Side-chain swaps in a nanobody designed against an Actinomycetota archease domain-containing protein

The starting design is a 126-residue nanobody (VHH) that sits on an archease domain-containing protein from Actinomycetota, mainly through its CDR3 loop. All structures and binding outcomes here are predictions, with no experimental measurement behind them.

Target sequence: MGSAHAHGEQAMNGYEVLEHTADVGLRAHAPDVTSLFEQATRGLCEIAGIWQDGSGTPVEIDVAARDREGLVVDWLNEVLYLHDSQNVAVCSVEVDEVSEERARGRITVRPLSEGAETAIQVKAVTYHQLAVRDTPSGWSATVFFDV

Starting nanobody: QVQLQESGGGLVMTGGSLRLSCAVSGRISSIAFMAWFRQAPGKEREFVSGMRWSSGTTYSADSVKDRFTISRDKTKNTVYLQMNSLKPEDTAVYYCAARLALPEGLEVIGGGFYYWGQGTQVTVSS

Co-folded model of the target and the binder:
Amino acid sequence: MGSAHAHGEQAMNGYEVLEHTADVGLRAHAPDVTSLFEQATRGLCEIAGIWQDGSGTPVEIDVAARDREGLVVDWLNEVLYLHDSQNVAVCSVEVDEVSEERARGRITVRPLSEGAETAIQVKAVTYHQLAVRDTPSGWSATVFFDV
Amino acid sequence: QVQLQESGGGLVMTGGSLRLSCAVSGRISSIAFMAWFRQAPGKEREFVSGMRWSSGTTYSADSVKDRFTISRDKTKNTVYLQMNSLKPEDTAVYYCAARLALPEGLEVIGGGFYYWGQGTQVTVSS
């Protein structure tokens, strides 16, 4: 059962075993908008290979935009900018406030570990298929990256 | 970060066996699915066998399903590929690869396999 069944399922589920795929992005879910931004930050950092547990130094982030979609893009790109400009990893994120036109909080950063490598380099967070939604089951965001 | 290092490759005669190992280090919680791929000269890299990390469910390409077995040792964070009844067409560089797992509430769209080892050469002579 297992062996033959597993082989058949792998063949039918070939997408999971492909070495490459189309556009790279992130889907995040959270019960409220500040937690959504925290989750989106965590997801970006994991995908970009810049999340590293440990202690570090807080860096404030304060962005403004016309809507929540703009806020999430600007927030996430600021995280990438800090990583790129200061050669740091992120070890925590705390979002204090997300209003209609402003998002504020901080990330905690630490020196990027020697020898860290990832298969994917994230250059930017884009507006491609960008969505931020408030639904009965909670908040969700879909964000795509320029890799 | 997750680091993958293959070992166990070498020269073997047709009909012989080899066991490849993939040592996994770093953030093990960042692994959703482990797989072996191979690339023969002049050919595209192809899937060989894989395992869903959480359940241990395995998958194998039809060309190897009766001869190759993927397994793991949770205590050593090591994934194996047991290759039996080897044929010259199995000659390739074998790569260990992993898909990224994200914390609850997060899903990767696209991306394929994020972590790759450096590869180990398997040569099957007639």
């Amino acid at each position: 059962m297992g062996s033959a069944h597993a082989h058949g399922e792998q063949a039918m589920n070939g997408y999971e075993v492909l070495e490459h795929t189309a556009d790279v992005g992130l889907r995040a879910h959270a019960p409220d908008v500040t937690s959504l931004f925290e989750q989106a930050t965590r997801g970006l950092c994991e995908i970009a290979g810049i999340w590293q547990d440990g202690s570090g130094t807080p860096v404030e982030i304060d962005v403004a935009a016309r809507d929540r979609e703009g806020l999430v893009v600007d927030w996430l790109n600021e995280v990438l900018y800090l990583h790129d400009s200061q050669n740091v990893a992120v070890c925590s994120v705390e979002v204090d406030e997300v209003s209609e036109e402003r998002a504020r909080g901080r990330i905690t950063v630490r020196p990027l570990s020697e020898g860290a490598e990832t298969a994917i380099q994230v250059k930017a967070v884009t507006y491609h298929q960008l969505a931020v939604r408030d639904t009965p089951s909670g908040w969700s965001a879909t964000v795509f990256f320029d890799v | 970060q997750v680091q993958l290092q293959e070992s166990g490759g070498g020269l073997v005669m047709t009909g012989g066996s080899l066991r490849l190992s993939c040592a996994v280090s770093g953030r093990i919680s960042s692994i959703a699915f482990m797989a072996w791929f191979r690339q023969a000269p002049g050919k595209e890299r192809e899937f060989v066998s894989g395992m869903r990390w959480s359940s241990g469910t395995t998958y194998s390409a039809d060309s190897v399903k009766d001869r190759f077995t993927i397994s793991r040792d949770k205590t050593k964070n090591t994934v194996y590929l047991q290759m039996n009844s080897l044929k010259p067409e199995d000659t390739a560089v074998y790569y260990c690869a992993a898909r990224l797992a994200l914390p609850e509430g997060l899903e990767v769209i696209g991306g394929g396999f994020y972590y790759w080892g450096q590869g180990t050469q398997v040569t099957v002579s007639s």

Numbering is sequential along each chain, not by an antibody scheme. Binder Gly105, Glu107 and Ile109 form backbone hydrogen bonds with target strand residues His29, Arg27 and Gly25. Binder Leu100, Leu102, Leu106 and Val108 lie against the target helix spanning Gln39 to Ile47, while the framework reaches target Glu19. Each step alters the parent, meaning the best design so far, and swapped residues always belong to the binder.

Threonine in place of Phe113 makes for a much worse predicted binder. The phenyl ring packs on target Leu18, whereas the variant cannot be placed on the target with confidence. A small, polar side chain probably cannot replace that hydrophobic surface.

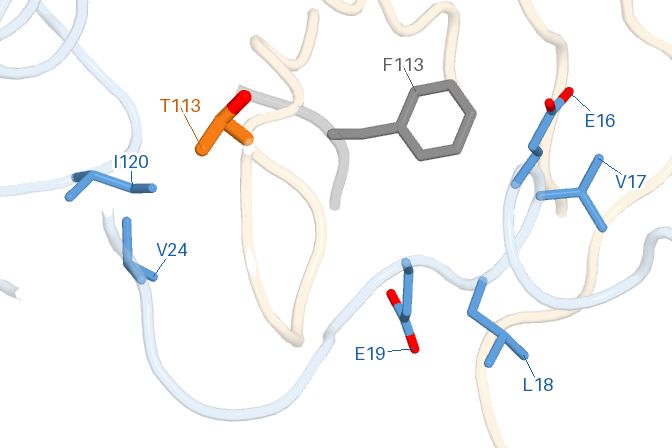
Threonine (orange) in place of Phe113 (gray), laid onto the parent's pose, with target Val17, Leu18, Glu19 and Ile120 (blue). Each close-up shows one of several predicted models, with close polar atoms joined by dashes; the discussion ignores those that don't recur across predictions.

Isoleucine in place of Arg99, with phenylalanine in place of Tyr114, probably makes no real difference to affinity. Arg99 only grazes target Leu18, while isoleucine packs on target Met12. Phe114 still covers target Ile47 and Ile120 but lacks the backbone hydrogen bond to Ala119, and two framework residues stop packing on target Glu19. Gains and losses may cancel, and the parent is kept.

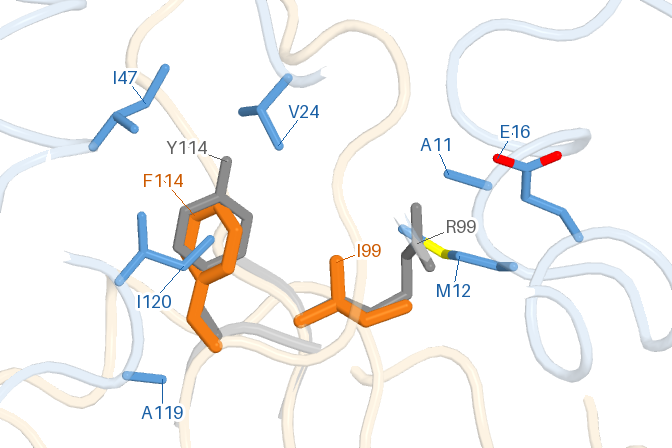
Isoleucine in place of Arg99 and phenylalanine in place of Tyr114, with target Met12, Ile47, Ala119 and Ile120.

Swapped into the parent, leucine in place of Phe113 impairs predicted binding. The pose shifts, and leucine packs on target Ile47 and Ile120 instead of Leu18, while binder Tyr114 loses Ile47. Binder Phe37 and Trp116 pick up Leu18, apparently without compensating. Together with the threonine result, this suggests that position 113 needs bulk as well as hydrophobicity.

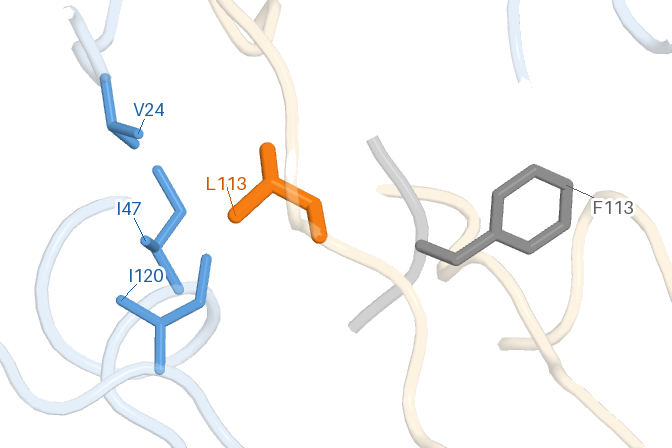
Leucine in place of Phe113, with the parent laid onto the new pose, beside target Val24, Ile47 and Ile120.

Predicted binding after glutamine in place of Arg27 and leucine in place of Phe33 deteriorates. Binder Arg27 forms a salt bridge with target Glu46, despite the nearby positive charge of target Arg42, and neutral glutamine holds no steady contact. Leu33 gains packing on target Val17 and Leu18 that phenylalanine lacked, but the pose moves and framework packing on target Glu19 is reduced. Either swap could be responsible.

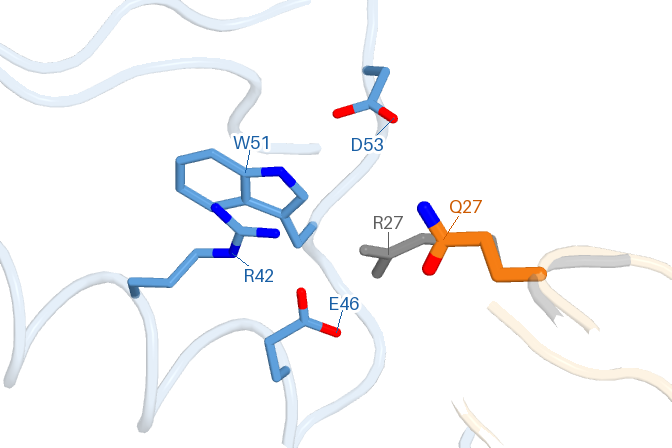
Glutamine in place of Arg27, with target Arg42, Glu46 and Trp51.

Glutamine in place of Gly111, with leucine in place of Tyr115, probably leaves the binder holding the target less tightly. Gly111 brushes target Thr21, Asp23 and Val24, whereas glutamine brushes Glu16 and Val17. Leu115 adds packing on target Ala119, but binder Leu100 loses target Ile47, and binder Arg45 and Tyr59 also lose packing. Replacing a flexible glycine may disturb the loop, though the swaps are not separated.

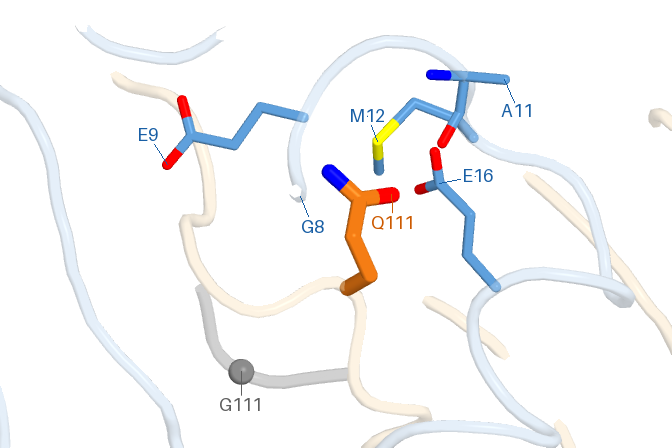
Glutamine in place of Gly111, with the parent laid onto the new pose, beside target Ala11, Met12 and Glu16.

In models of the complex, the variant with leucine in place of Tyr59 binds more favorably than the parent. This CDR2 position trades packing on target Glu9 for Asn13. Binder Arg99 gains hydrogen bonds to the backbone of target Tyr15 and Leu18, and binder Phe113 gains a backbone bond with target Glu19. The smaller side chain may let the target's N-terminal stretch settle against CDR3. This variant becomes the parent.

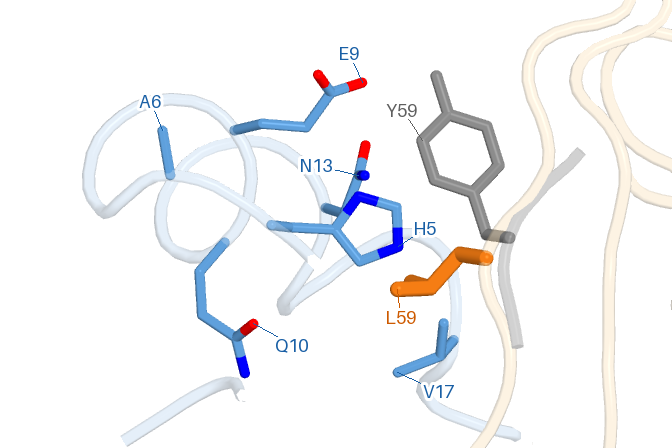
Leucine in place of Tyr59, with target Glu9, Gln10, Asn13 and Val17.

Aspartate in place of Thr58, with phenylalanine in place of Tyr114, makes for a better predicted binder. Neither residue at 58 holds a steady contact. Phe114 retains target Ile47, Ile120 and the backbone bond to Ala119, while its packing moves from Ala119 to Thr118, which binder Tyr115 also reaches. Binder Arg99 loses its hydrogen bonds to the target backbone. A ring without a hydroxyl may suit this largely nonpolar patch, but the earlier pair containing Phe114 was neutral, so neither swap can take the credit alone. Both are carried forward.

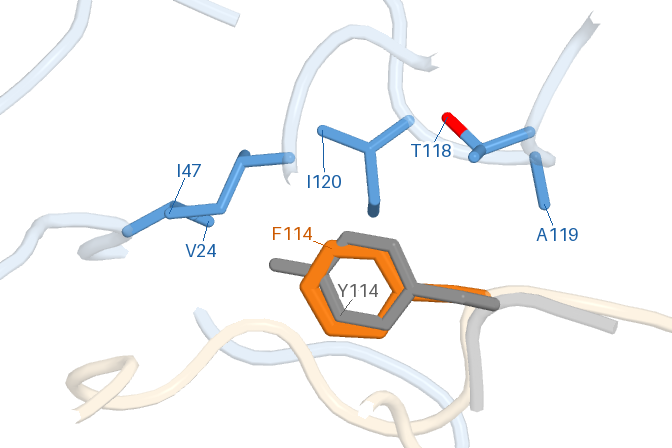
Phenylalanine in place of Tyr114, with target Ile47, Thr118, Ala119 and Ile120.

Isoleucine in place of Leu106 probably costs affinity. Leucine bridges target Ala28 on the strand and Gln39, Arg42 and Gly43 on the helix, while isoleucine keeps only the helix contacts. Binder Gln1 also loses a hydrogen bond to the backbone of target Trp51. Branching closer to the backbone seems to fit this groove less well.

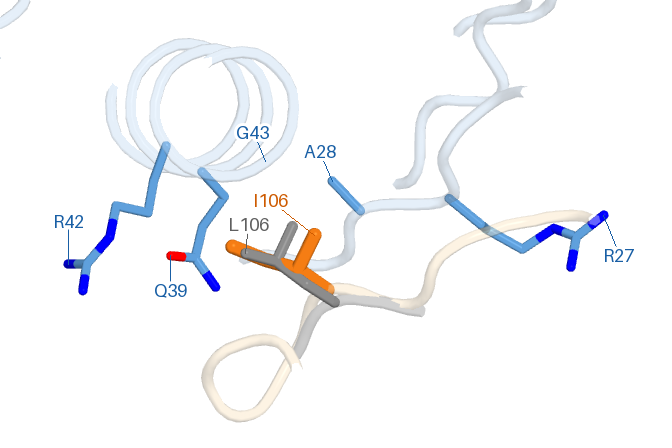
Isoleucine in place of Leu106, with target Ala28, Gln39, Arg42 and Gly43.

Introduced together, histidine in place of Ser30 and aspartate in place of Ile109 severely impair predicted binding. No reliable pose emerges. Ser30 only skims target Glu46, but Ile109 packs on target Gly25, Leu26, Arg27 and Phe144. The cost of burying a carboxylate there is the likelier cause, although histidine may contribute.

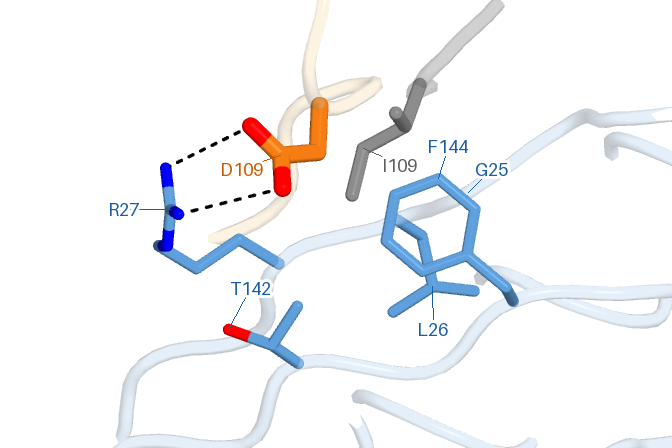
Aspartate in place of Ile109, with target Gly25, Leu26, Arg27 and Phe144.

Modelled binding after lysine in place of Arg99 weakens. Arginine has no steady contact in this parent, whereas lysine packs on target Glu16 and hydrogen-bonds to its backbone. Binder Phe113 also gains packing on target Glu19. These added contacts do not explain the loss.

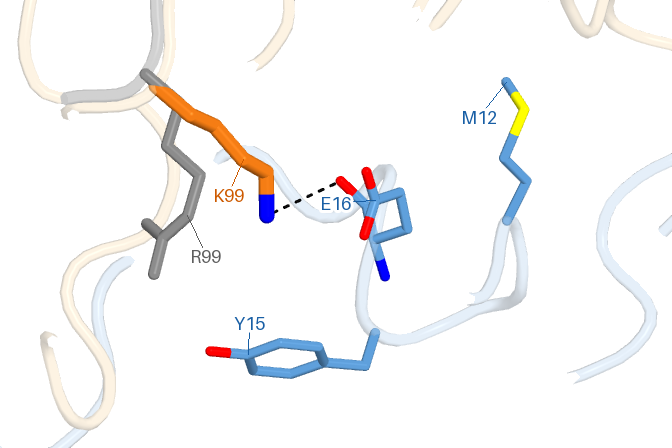
Lysine in place of Arg99, with target Met12, Tyr15 and Glu16.

Phenylalanine in place of Leu59 is expected to loosen binding. Leucine now only grazes target Val17, while the ring packs on both Met12 and Val17. Since leucine also outperforms tyrosine, the position seems to disfavor aromatic bulk, even when it adds contact.

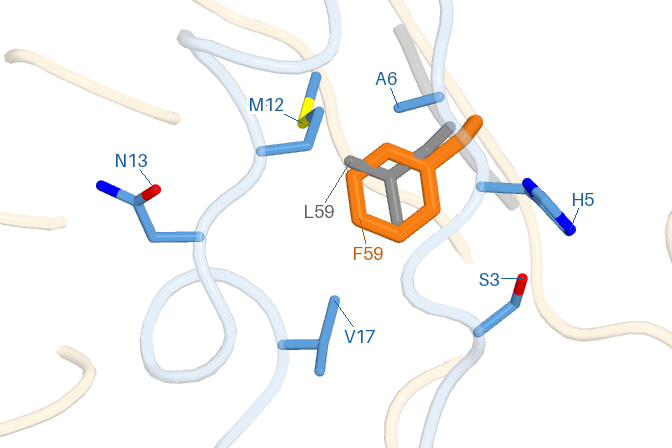
Phenylalanine in place of Leu59, with target Met12, Asn13 and Val17.

The modelled variant with tyrosine in place of Arg52 and valine in place of Leu102 binds less favorably than the parent. Position 52 goes from skimming target Met12 to hydrogen-bonding with Glu16. Leu102 packs on target Glu46 and Ile47, but the shorter valine scarcely reaches Glu46, which binder Pro103 takes up. Reduced coverage of the helix may outweigh the new bond, though neither swap is tested alone.

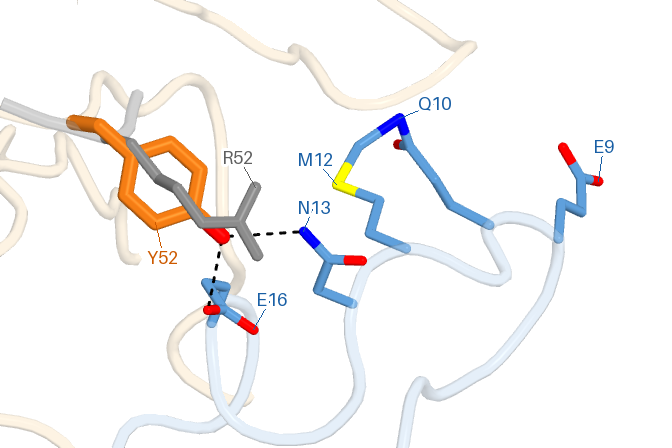
Tyrosine in place of Arg52, with target Met12, Asn13 and Glu16.

Valine in place of Leu102, with tyrosine in place of Leu106, makes for a far poorer predicted binder. Both leucines rest on the target helix, and without them no confident placement is found. Valine also appears in the preceding, milder loss, which suggests that tyrosine is too large for the groove beside target Ala28 and Gly43.

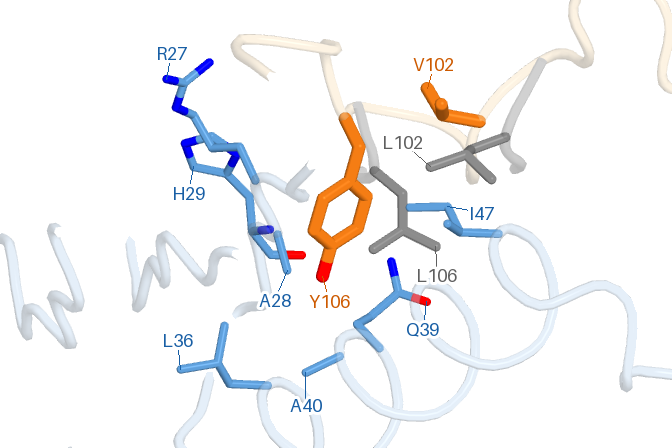
Valine in place of Leu102 and tyrosine in place of Leu106, laid onto the parent's pose, with target Ala28, Gln39 and Ile47.

Lysine in place of Arg52, with aspartate in place of Gly105, probably brings a large loss in affinity. Lysine, like arginine, only grazes target Met12. Asp105 keeps the backbone bond with target His29 and adds packing there, yet the pose shifts. Binder Phe33 leaves target Met12, binder Phe113 leaves target Leu18, and binder Phe114 loses its bond with target Ala119. The loop may need glycine's flexibility here, but lysine's share is unknown.

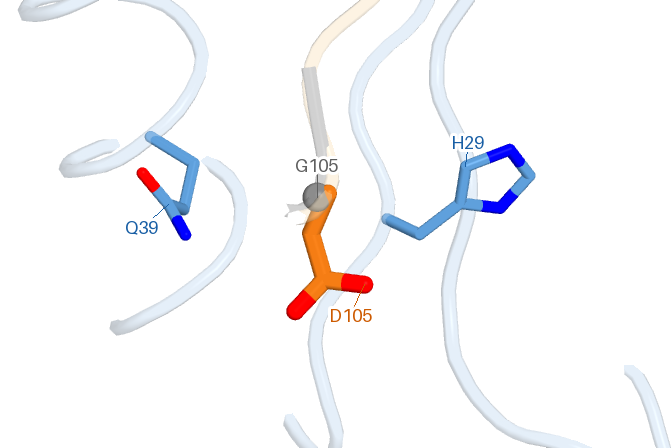
Aspartate in place of Gly105, with target His29 and Gln39.

Placed in the parent, methionine in place of Ile109 reduces predicted binding. It keeps the backbone bond with target Gly25 and packs on the same residues, including Leu26 and Phe144. Farther away, binder Gln1 loses its bond to target Trp51 and binder Leu59 gains target His7. The local contacts offer no explanation, although the stiffer, β-branched isoleucine generally suits a strand better.

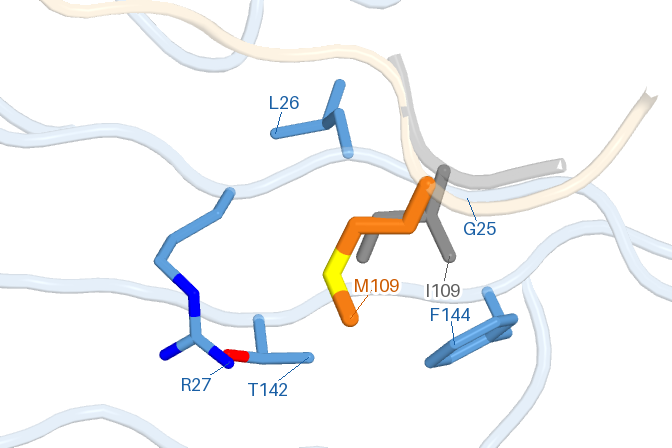
Methionine in place of Ile109, with target Gly25, Leu26, Thr142 and Phe144.

Computed binding after serine in place of Arg27 and tyrosine in place of Arg52 deteriorates sharply. Neither new residue contacts the target steadily. The salt bridge to target Glu46 disappears, and binder Gln1, Phe33 and Arg45 each lose a contact. Both variants lacking binder Arg27 fare worse, which points to the value of its charge, but each carries a second swap.

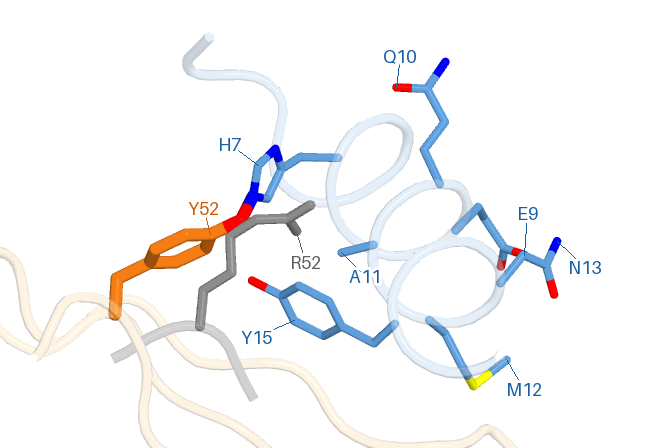
Tyrosine in place of Arg52, with target Glu9, Gln10, Met12 and Asn13.

Serine in place of Arg99, with tyrosine in place of Phe114, probably leaves the binder far less tightly attached. Position 99 has no steady contact either way. Tyr114 packs on target Ala119 and Ile120 but loses Ile47, Thr118 and the backbone bond, and binder Tyr115 also leaves target Thr118. Tyrosine made that bond in earlier parents, so its hydroxyl is unlikely to be the whole explanation, and serine may alter how the loop is supported.

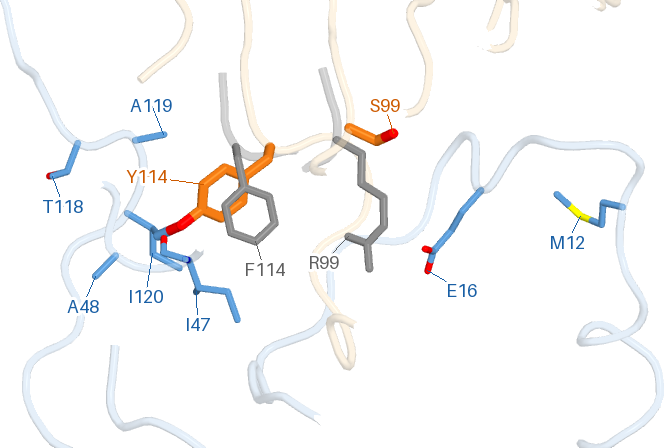
Serine in place of Arg99 and tyrosine in place of Phe114, with target Ile47, Thr118, Ala119 and Ile120.

In the computed complex, the variant with lysine in place of Arg99 and asparagine in place of Gly110 binds much less favorably than the parent. Lysine again engages target Glu16. Gly110 only brushes target Thr21 and Asp23, whereas asparagine packs on Asp23 and hydrogen-bonds to its backbone. However, binder Gly111 loses its bond to target Thr21, and binder Arg45 stops packing on target Glu19. Lysine alone costs less, so asparagine appears to add to the loss, perhaps by straining the turn.

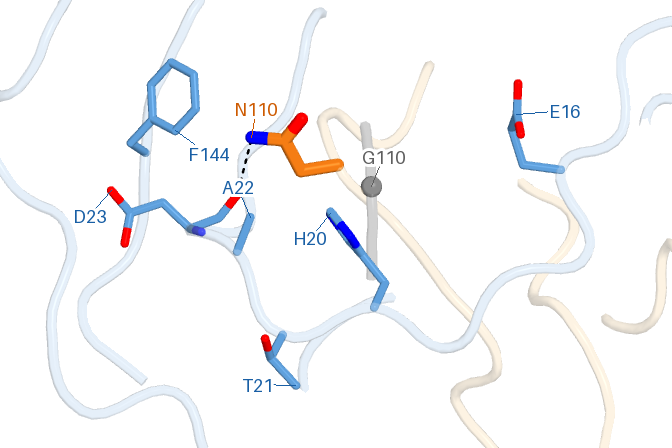
Asparagine in place of Gly110, with target Thr21, Asp23 and Phe144.

The best design overall carries aspartate in place of Thr58, leucine in place of Tyr59 and phenylalanine in place of Tyr114. Its interface is modelled with confidence, and it is predicted to bind far better than the starting design.

Final nanobody: QVQLQESGGGLVMTGGSLRLSCAVSGRISSIAFMAWFRQAPGKEREFVSGMRWSSGTDLSADSVKDRFTISRDKTKNTVYLQMNSLKPEDTAVYYCAARLALPEGLEVIGGGFFYWGQGTQVTVSS

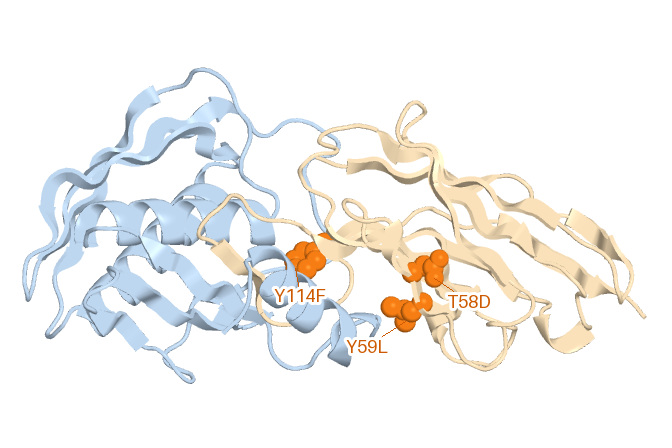
The final complex, with the target in pale blue, the binder in pale orange and the side chains that differ from the start as orange spheres.

Against this target, the predictions favor a CDR3 that pairs with the strand from Gly25 to His29 and covers the neighboring hydrophobic surfaces with closely fitted side chains. Single swaps support leucine at binder position 106, between target Ala28 and the helix, isoleucine at 109 against target Leu26 and Phe144, and phenylalanine at 113 on target Val17 and Leu18. They also favor leucine over aromatic rings at 59, and arginine over lysine at 99.

Paired swaps give more tentative support to Leu102 on target Glu46 and Ile47, Phe114 on target Ile47 and Ile120, binder Arg27 opposite target Glu46, and glycines at binder positions 105, 110 and 111. The predictions argue against a charge at 109, a large ring at 106, smaller residues at 113, and side chains that add a local contact while disturbing the loop's existing hold on the target.